# A helical minibinder on the sheet of a phosphopantetheinyl transferase

The binder covers a face of β-sheet built from strands near the two ends of the target chain, where aliphatic and aromatic side chains mingle with small polar ones. The target is a 4'-phosphopantetheinyl transferase domain-containing protein from Bacillaceae, and the 66-residue minibinder lays its second and third helices across this face.

Target sequence: MKVFGLGVDIVDRERVERLTCKGSITCFIEKWLSTDERKYLETTTNKVELFSIIFSIKEAFIKASSGHVKLKDIKKIRVVMSEGAYSVSYDDFLKNKHCWITTNVFPNYTISSVTIVII

Starting binder: VTEEEFEEAKARLKASGSEADFIAVQNLLHQLIGQALERGDREKKREYTRLGEEAGREFVEALAAQ

Modelled complex:
């Protein structure tokens, strides 16, 4: 088992709130989120928090991919919530890998860490 | 959360190699980053981010030793 990559990302709550207040978050939702993730946002009462979680996970995953996943492909990164935990998929990239995700929400920011290893 | 608490958690992770200890380390790290952000300490924020990467490497090394 060998480290493939590691990533940490921090999302500022105020920045996300500015996007939602100006109505420009629709553009970012279409550009950055998968169809399933948009459905999660439609059903949640805390859209700023959920968007911050999803985005921070995607950014940390891109960093952990060590150049294999680019920002322009962020929409293809699928964040799934199941049984109180988050997981990620991106085509078959993780087929021979394992991925740990840790996310914490604080009053002013969301922090996500992604660790990818080759099995 | 203190740096001492974080170092103690890393030592437990190194000894156990467990996912539970890795999650504990990551949670403590996030609290340290949060504290640095609250006080505007960009140097500590960068330091803690790097330490998170080191902890991930240590975790994988501990797993490989099992």

All structures and binding outcomes here are computed predictions, and none comes from an experiment. Each mutant carries substitutions in the incumbent, the best binder design so far, and is compared with it.

## Helix 2 and the middle of the sheet

N27Q/H30I/A64Y is a far poorer predicted binder. In the incumbent, binder His30 lies among the target's Thr102, Phe106 and Ile111 and hydrogen-bonds to its Asn104 and Ser113. Binder Asn27 also bonds to that asparagine, while binder Ala64 only grazes the target. The mutant cannot be placed reliably, perhaps because isoleucine cannot make the histidine's bonds.

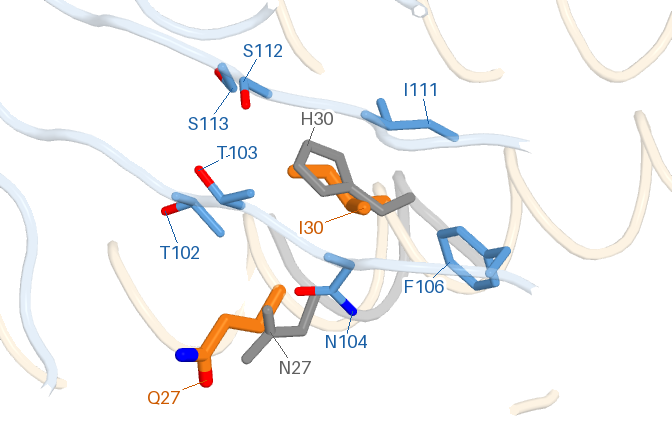
H30I and N27Q near target Thr102, Asn104 and Ser113, with old side chains gray, new ones orange and target residues blue. In every panel, a dashed line is a polar contact in that particular model; the text goes by what most predictions agree on, which may be fewer bonds.

With E19V/F22K/F59L, predicted binding is again greatly reduced. All three original side chains lean on target Trp100, and binder Phe22 also reaches target Thr115. No dependable pose emerges; removing two rings and bringing a charge beside the indole plausibly disrupts this cluster.

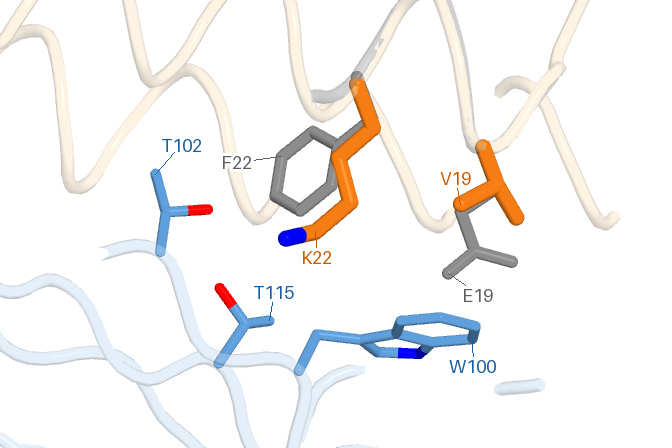
F22K and E19V beside target Trp100 and Thr115.

F22Q/E53R/F59I also sharply reduces predicted binding. Binder Gln22 keeps the phenylalanine's partners and adds a hydrogen bond to target Thr115. However, binder Arg53 leaves target Leu6, binder Ile59 trades target Trp100 for Val3, and helix 3 loses target Val8 and Ile10. The new bond apparently cannot repay that packing.

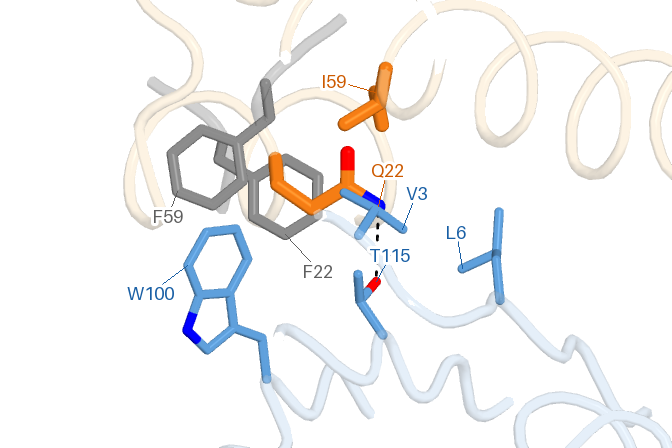
F22Q and F59I among target Val3, Trp100 and Thr115.

I33E/G34M/L37K gives a much poorer predicted binder. Binder Ile33 and Leu37 normally cover a greasy patch of target Ile10, Tyr109 and Ile111, with binder Gly34 alongside. Burying charges there is probably costly, and methionine may crowd the site, but there is no trustworthy pose to inspect.

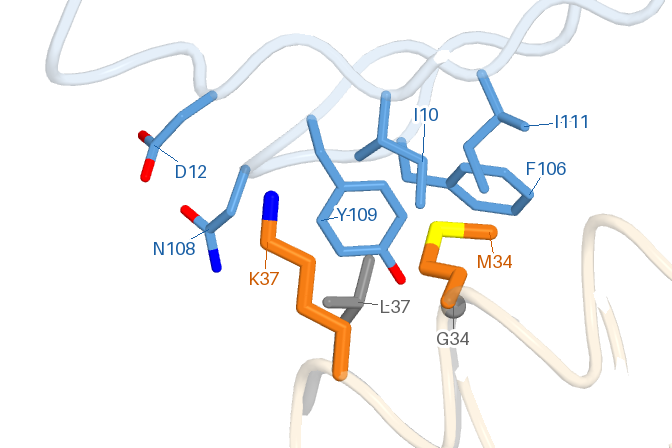
G34M and L37K, overlaid on the incumbent's pose, near target Ile10, Tyr109 and Ile111.

Predicted binding falls steeply with F22L/Q26A/Q31W. Alanine removes the amide that binder Gln26 offers target Ser113, leucine replaces the ring beside target Trp100, and tryptophan adds bulk by target Phe106. The placement becomes uncertain, and any of the three could be responsible.

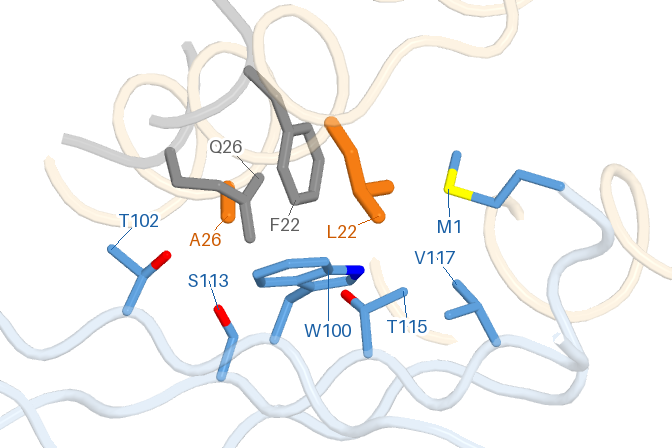
F22L and Q26A facing target Trp100, Thr102 and Ser113.

## The flanks at target Leu6, Trp100 and Phe106

Q35D/E53K/F59Y is a poorer predicted binder. Binder Lys53 still meets target Leu6, binder Tyr59 still meets target Trp100, and position 35 has no lasting contact in either form. The contacts do not explain the loss.

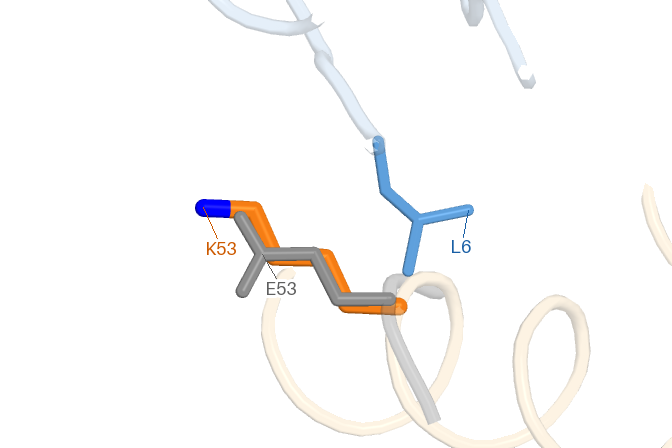
E53K beside target Leu6.

Q31E leaves predicted binding essentially unchanged, and the starting design remains the incumbent. Glutamate rests against target Phe106 as the similarly shaped glutamine does, so this spot seems to tolerate a negative charge.

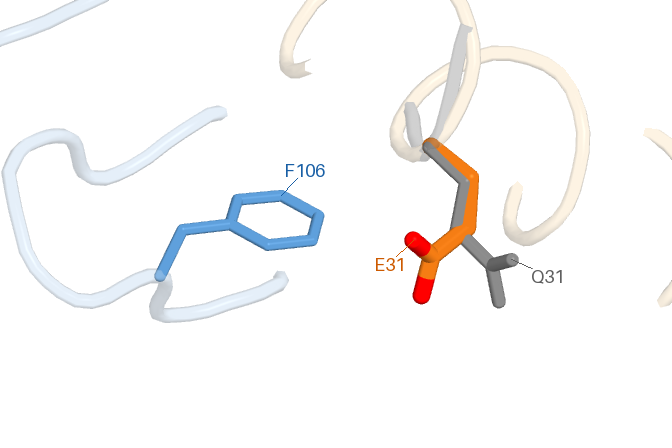
Q31E next to target Phe106.

I23Y/T49V/E53L improves predicted binding and becomes the incumbent. Binder Tyr23 reaches target Trp100, where isoleucine had no regular partner. Binder Val49 and Leu53 keep their respective neighbours, target Val8 and Leu6, but now offer them pure hydrocarbon, which should be cheaper to bury than a hydroxyl or carboxylate. The credit cannot be divided among the three.

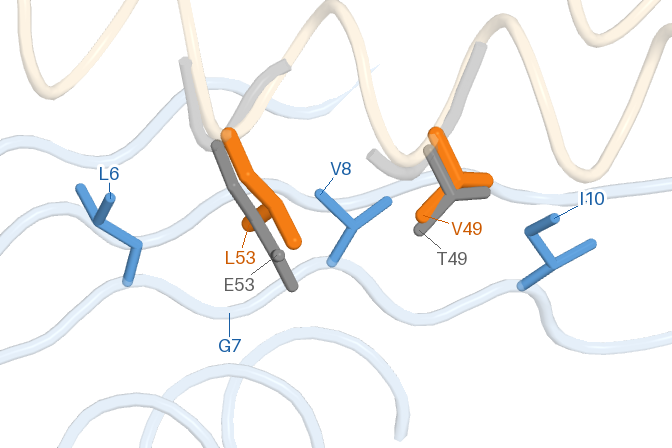
E53L and T49V over target Leu6, Gly7 and Val8.

With E19R/Q31R/L53V, predicted binding is reduced. Both arginines keep their aromatic neighbours, but the hydrogen bond from binder Glu19 to target Trp100 goes, as expected when an acceptor becomes a donor. The shorter binder Val53 scarcely reaches target Leu6, which also loses contact with binder Arg57.

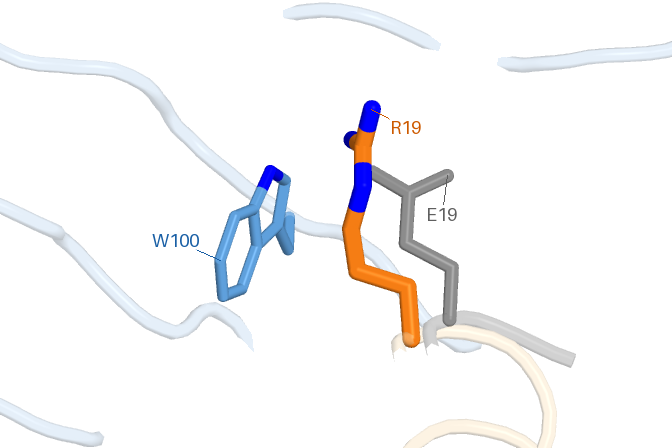
E19R beside target Trp100.

## Around target Asn104, Ile111 and Ser113

H30Y alone makes a far poorer predicted binder, with no reliable placement on the target. Histidine's compact ring bonds to both target Asn104 and Ser113. Tyrosine is probably too long for that space, with its polar group in a different place.

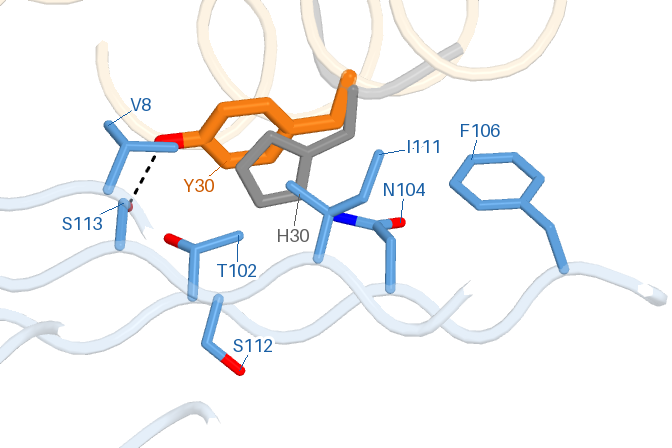
H30Y among target Asn104, Phe106, Ile111 and Ser113.

F22T/Y23N/H30N greatly reduces predicted binding. Binder Asn30 preserves the histidine's hydrogen bonds and adds others to the target backbone, yet it packs less widely, abandoning target Phe106. The pose shifts, binder Asn23 leaves target Trp100, and binder Glu19 loses its bond there. Extra hydrogen bonds seem a poor exchange for three rings.

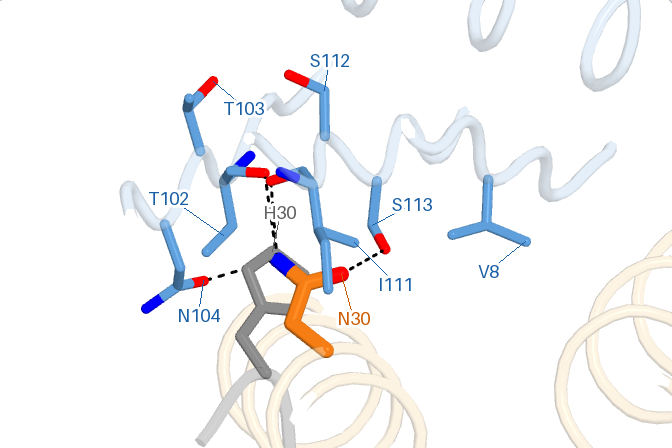
H30N among target Thr102, Asn104, Ile111 and Ser113.

G34A is a better predicted binder and is carried forward. Where glycine only brushes target Ile111, alanine's methyl settles against target Phe106. It likely fills a small gap, and it may also steady helix 2, since alanine favors helices more than glycine does.

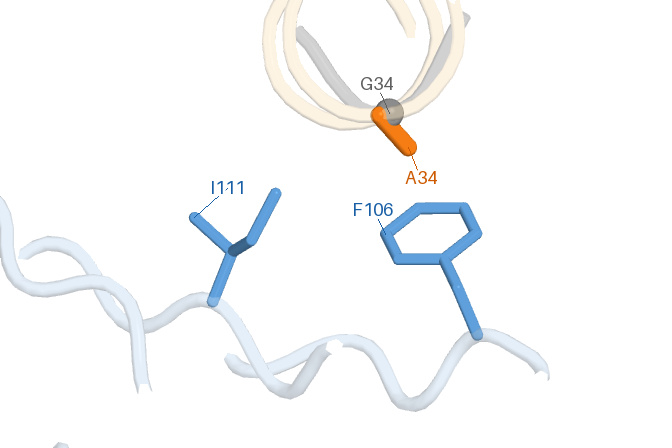
G34A near target Phe106 and Ile111.

Predicted binding drops with Y23I/Q26K/F59Y. Binder Lys26 stays against target Thr102 but lacks glutamine's bond to target Ser113. Binder Tyr23, only lightly engaged in this incumbent, gives way to an isoleucine with no stable contact, and binder Tyr59 comes off target Trp100. Both polar and aromatic losses may contribute.

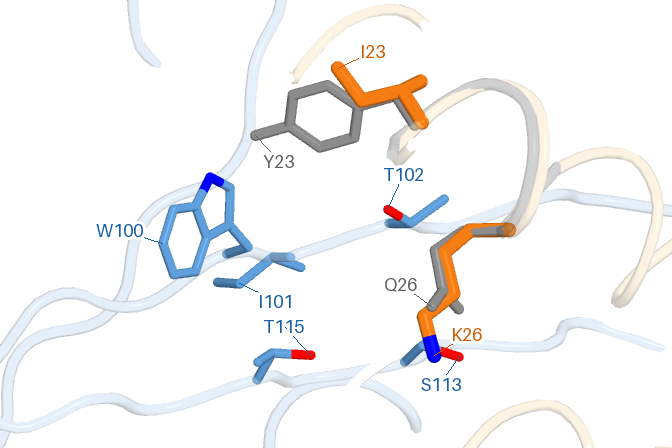
Q26K and Y23I near target Trp100, Thr102 and Ser113.

## Helix 3 and the rim of the interface

Q31E/G56A/F59W improves predicted binding and takes over as incumbent. Binder Trp59 presents a broader ring to target Trp100, binder Ala56 skims target Leu6 and Thr115, and binder Glu31 stays on target Phe106. Elsewhere, binder Glu38 gains a hydrogen bond to target Asn108 and binder Leu53 spreads onto target Gly7 and Val8, though some other packing goes. Because Q31E was neutral earlier, the helix 3 pair is the likelier cause, but neither substitution is tested alone.

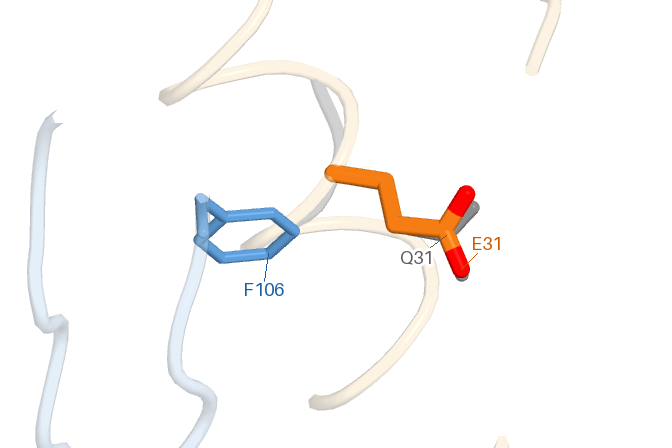
Q31E beside the ring of target Phe106.

R57W makes no appreciable difference to predicted binding and is not kept. Tryptophan lies on target Val3 and Leu6 just as arginine does, suggesting that arginine's long side chain already supplies enough packing.

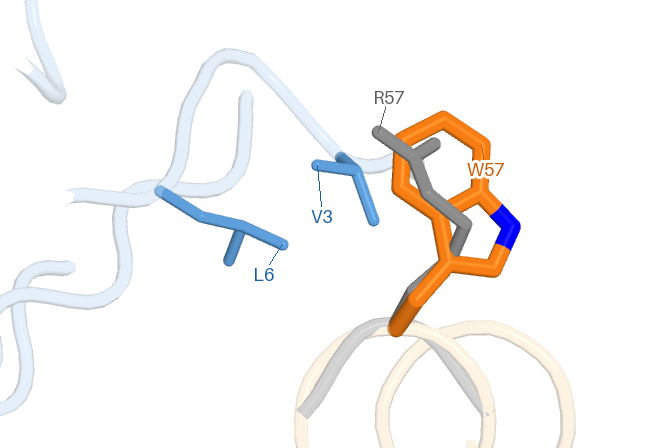
R57W over target Val3 and Leu6.

N27S/L37V/K45L is a much poorer predicted binder. Binder Ser27 retains the bond to target Asn104, but binder Val37 loses target Ile10 and binder Leu45 hardly meets it. Binder Leu53 also retreats from target Gly7 and Val8. Since valine and leucine are both nonpolar, the trouble may be insufficient reach.

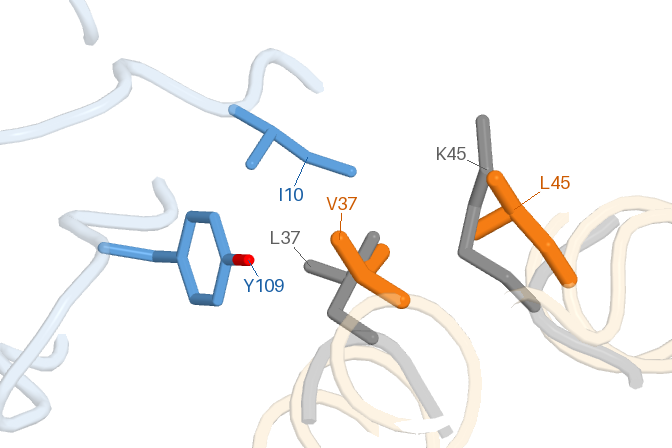
L37V and K45L near target Ile10 and Tyr109.

With N27Q/A34L/V60R, predicted binding is greatly reduced. The longer binder Gln27 loses the bond to target Asn104. Binder Leu34 still meets target Phe106, while binder Arg60 exchanges valine's hold on target Lys2 and Val3 for Met1. Hydrogen bonds to target Trp100 and Asn108 vanish too, so the added bulk may disturb the binder's seating.

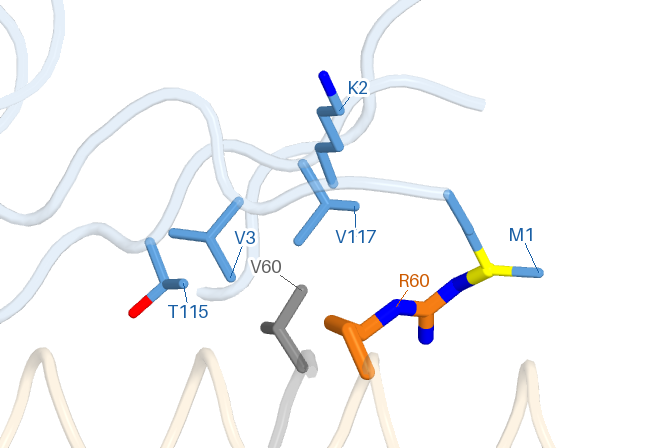
V60R among target Met1, Lys2, Val3 and Val117.

V49Y/R57M/W59L yields a poorer predicted binder. Binder Val49 by now only grazes target Val8; tyrosine instead reaches target Leu6, possibly displacing binder Leu53, which loses that contact. Binder Met57 gives up most of arginine's packing, and binder Leu59 offers target Trp100 a smaller surface.

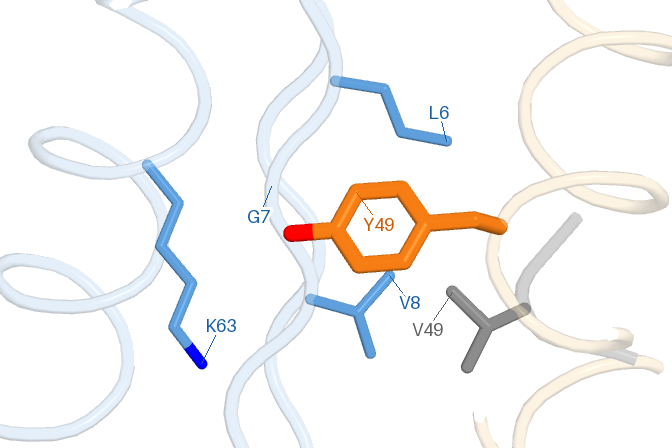
V49Y near target Leu6, Gly7 and Val8, with the old binder overlaid on the new pose.

## What this surface wants

The best design overall carries I23Y/Q31E/G34A/T49V/E53L/G56A/F59W. It is a far better predicted binder than the start, with a confidently modelled interface.

Final binder: VTEEEFEEAKARLKASGSEADFYAVQNLLHELIAQALERGDREKKREYVRLGLEAAREWVEALAAQ

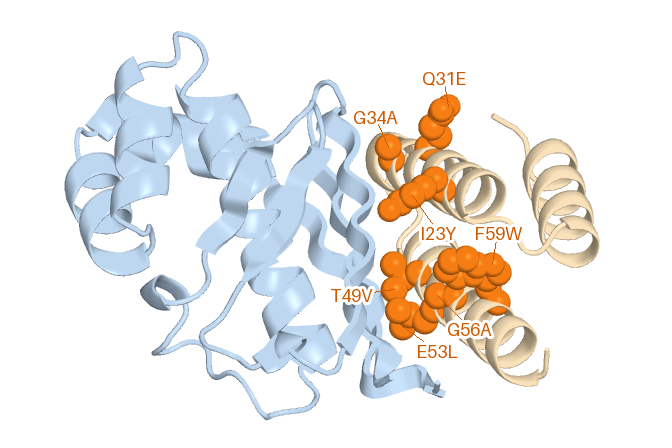
The final complex, with the target pale blue, the binder pale orange and side chains that differ from the start as orange spheres.

The predictions favor a precisely fitted polar centre surrounded by nonpolar packing. Binder His30, flanked by Gln26 and Asn27, matches target Thr102, Asn104 and Ser113. Around target Trp100 they favor aromatics at binder positions 22, 23 and 59, with an acceptor at 19. Binder Ile33, Leu37 and Lys45 supply the reach to target Ile10, and a small alanine at 34 suits target Phe106. Along the target's N-terminal strand, the preference is for aliphatic side chains such as binder Val49, Leu53 and Val60, while binder positions 31 and 57 allow some latitude.

The predictions disfavor tyrosine at binder position 30, charges in the nonpolar patches, shorter side chains near target Ile10, and giving up ring packing for extra hydrogen bonds. Alanine at 34 and histidine at 30 are supported by single substitutions; most other preferences are inferred from combinations and are less certain.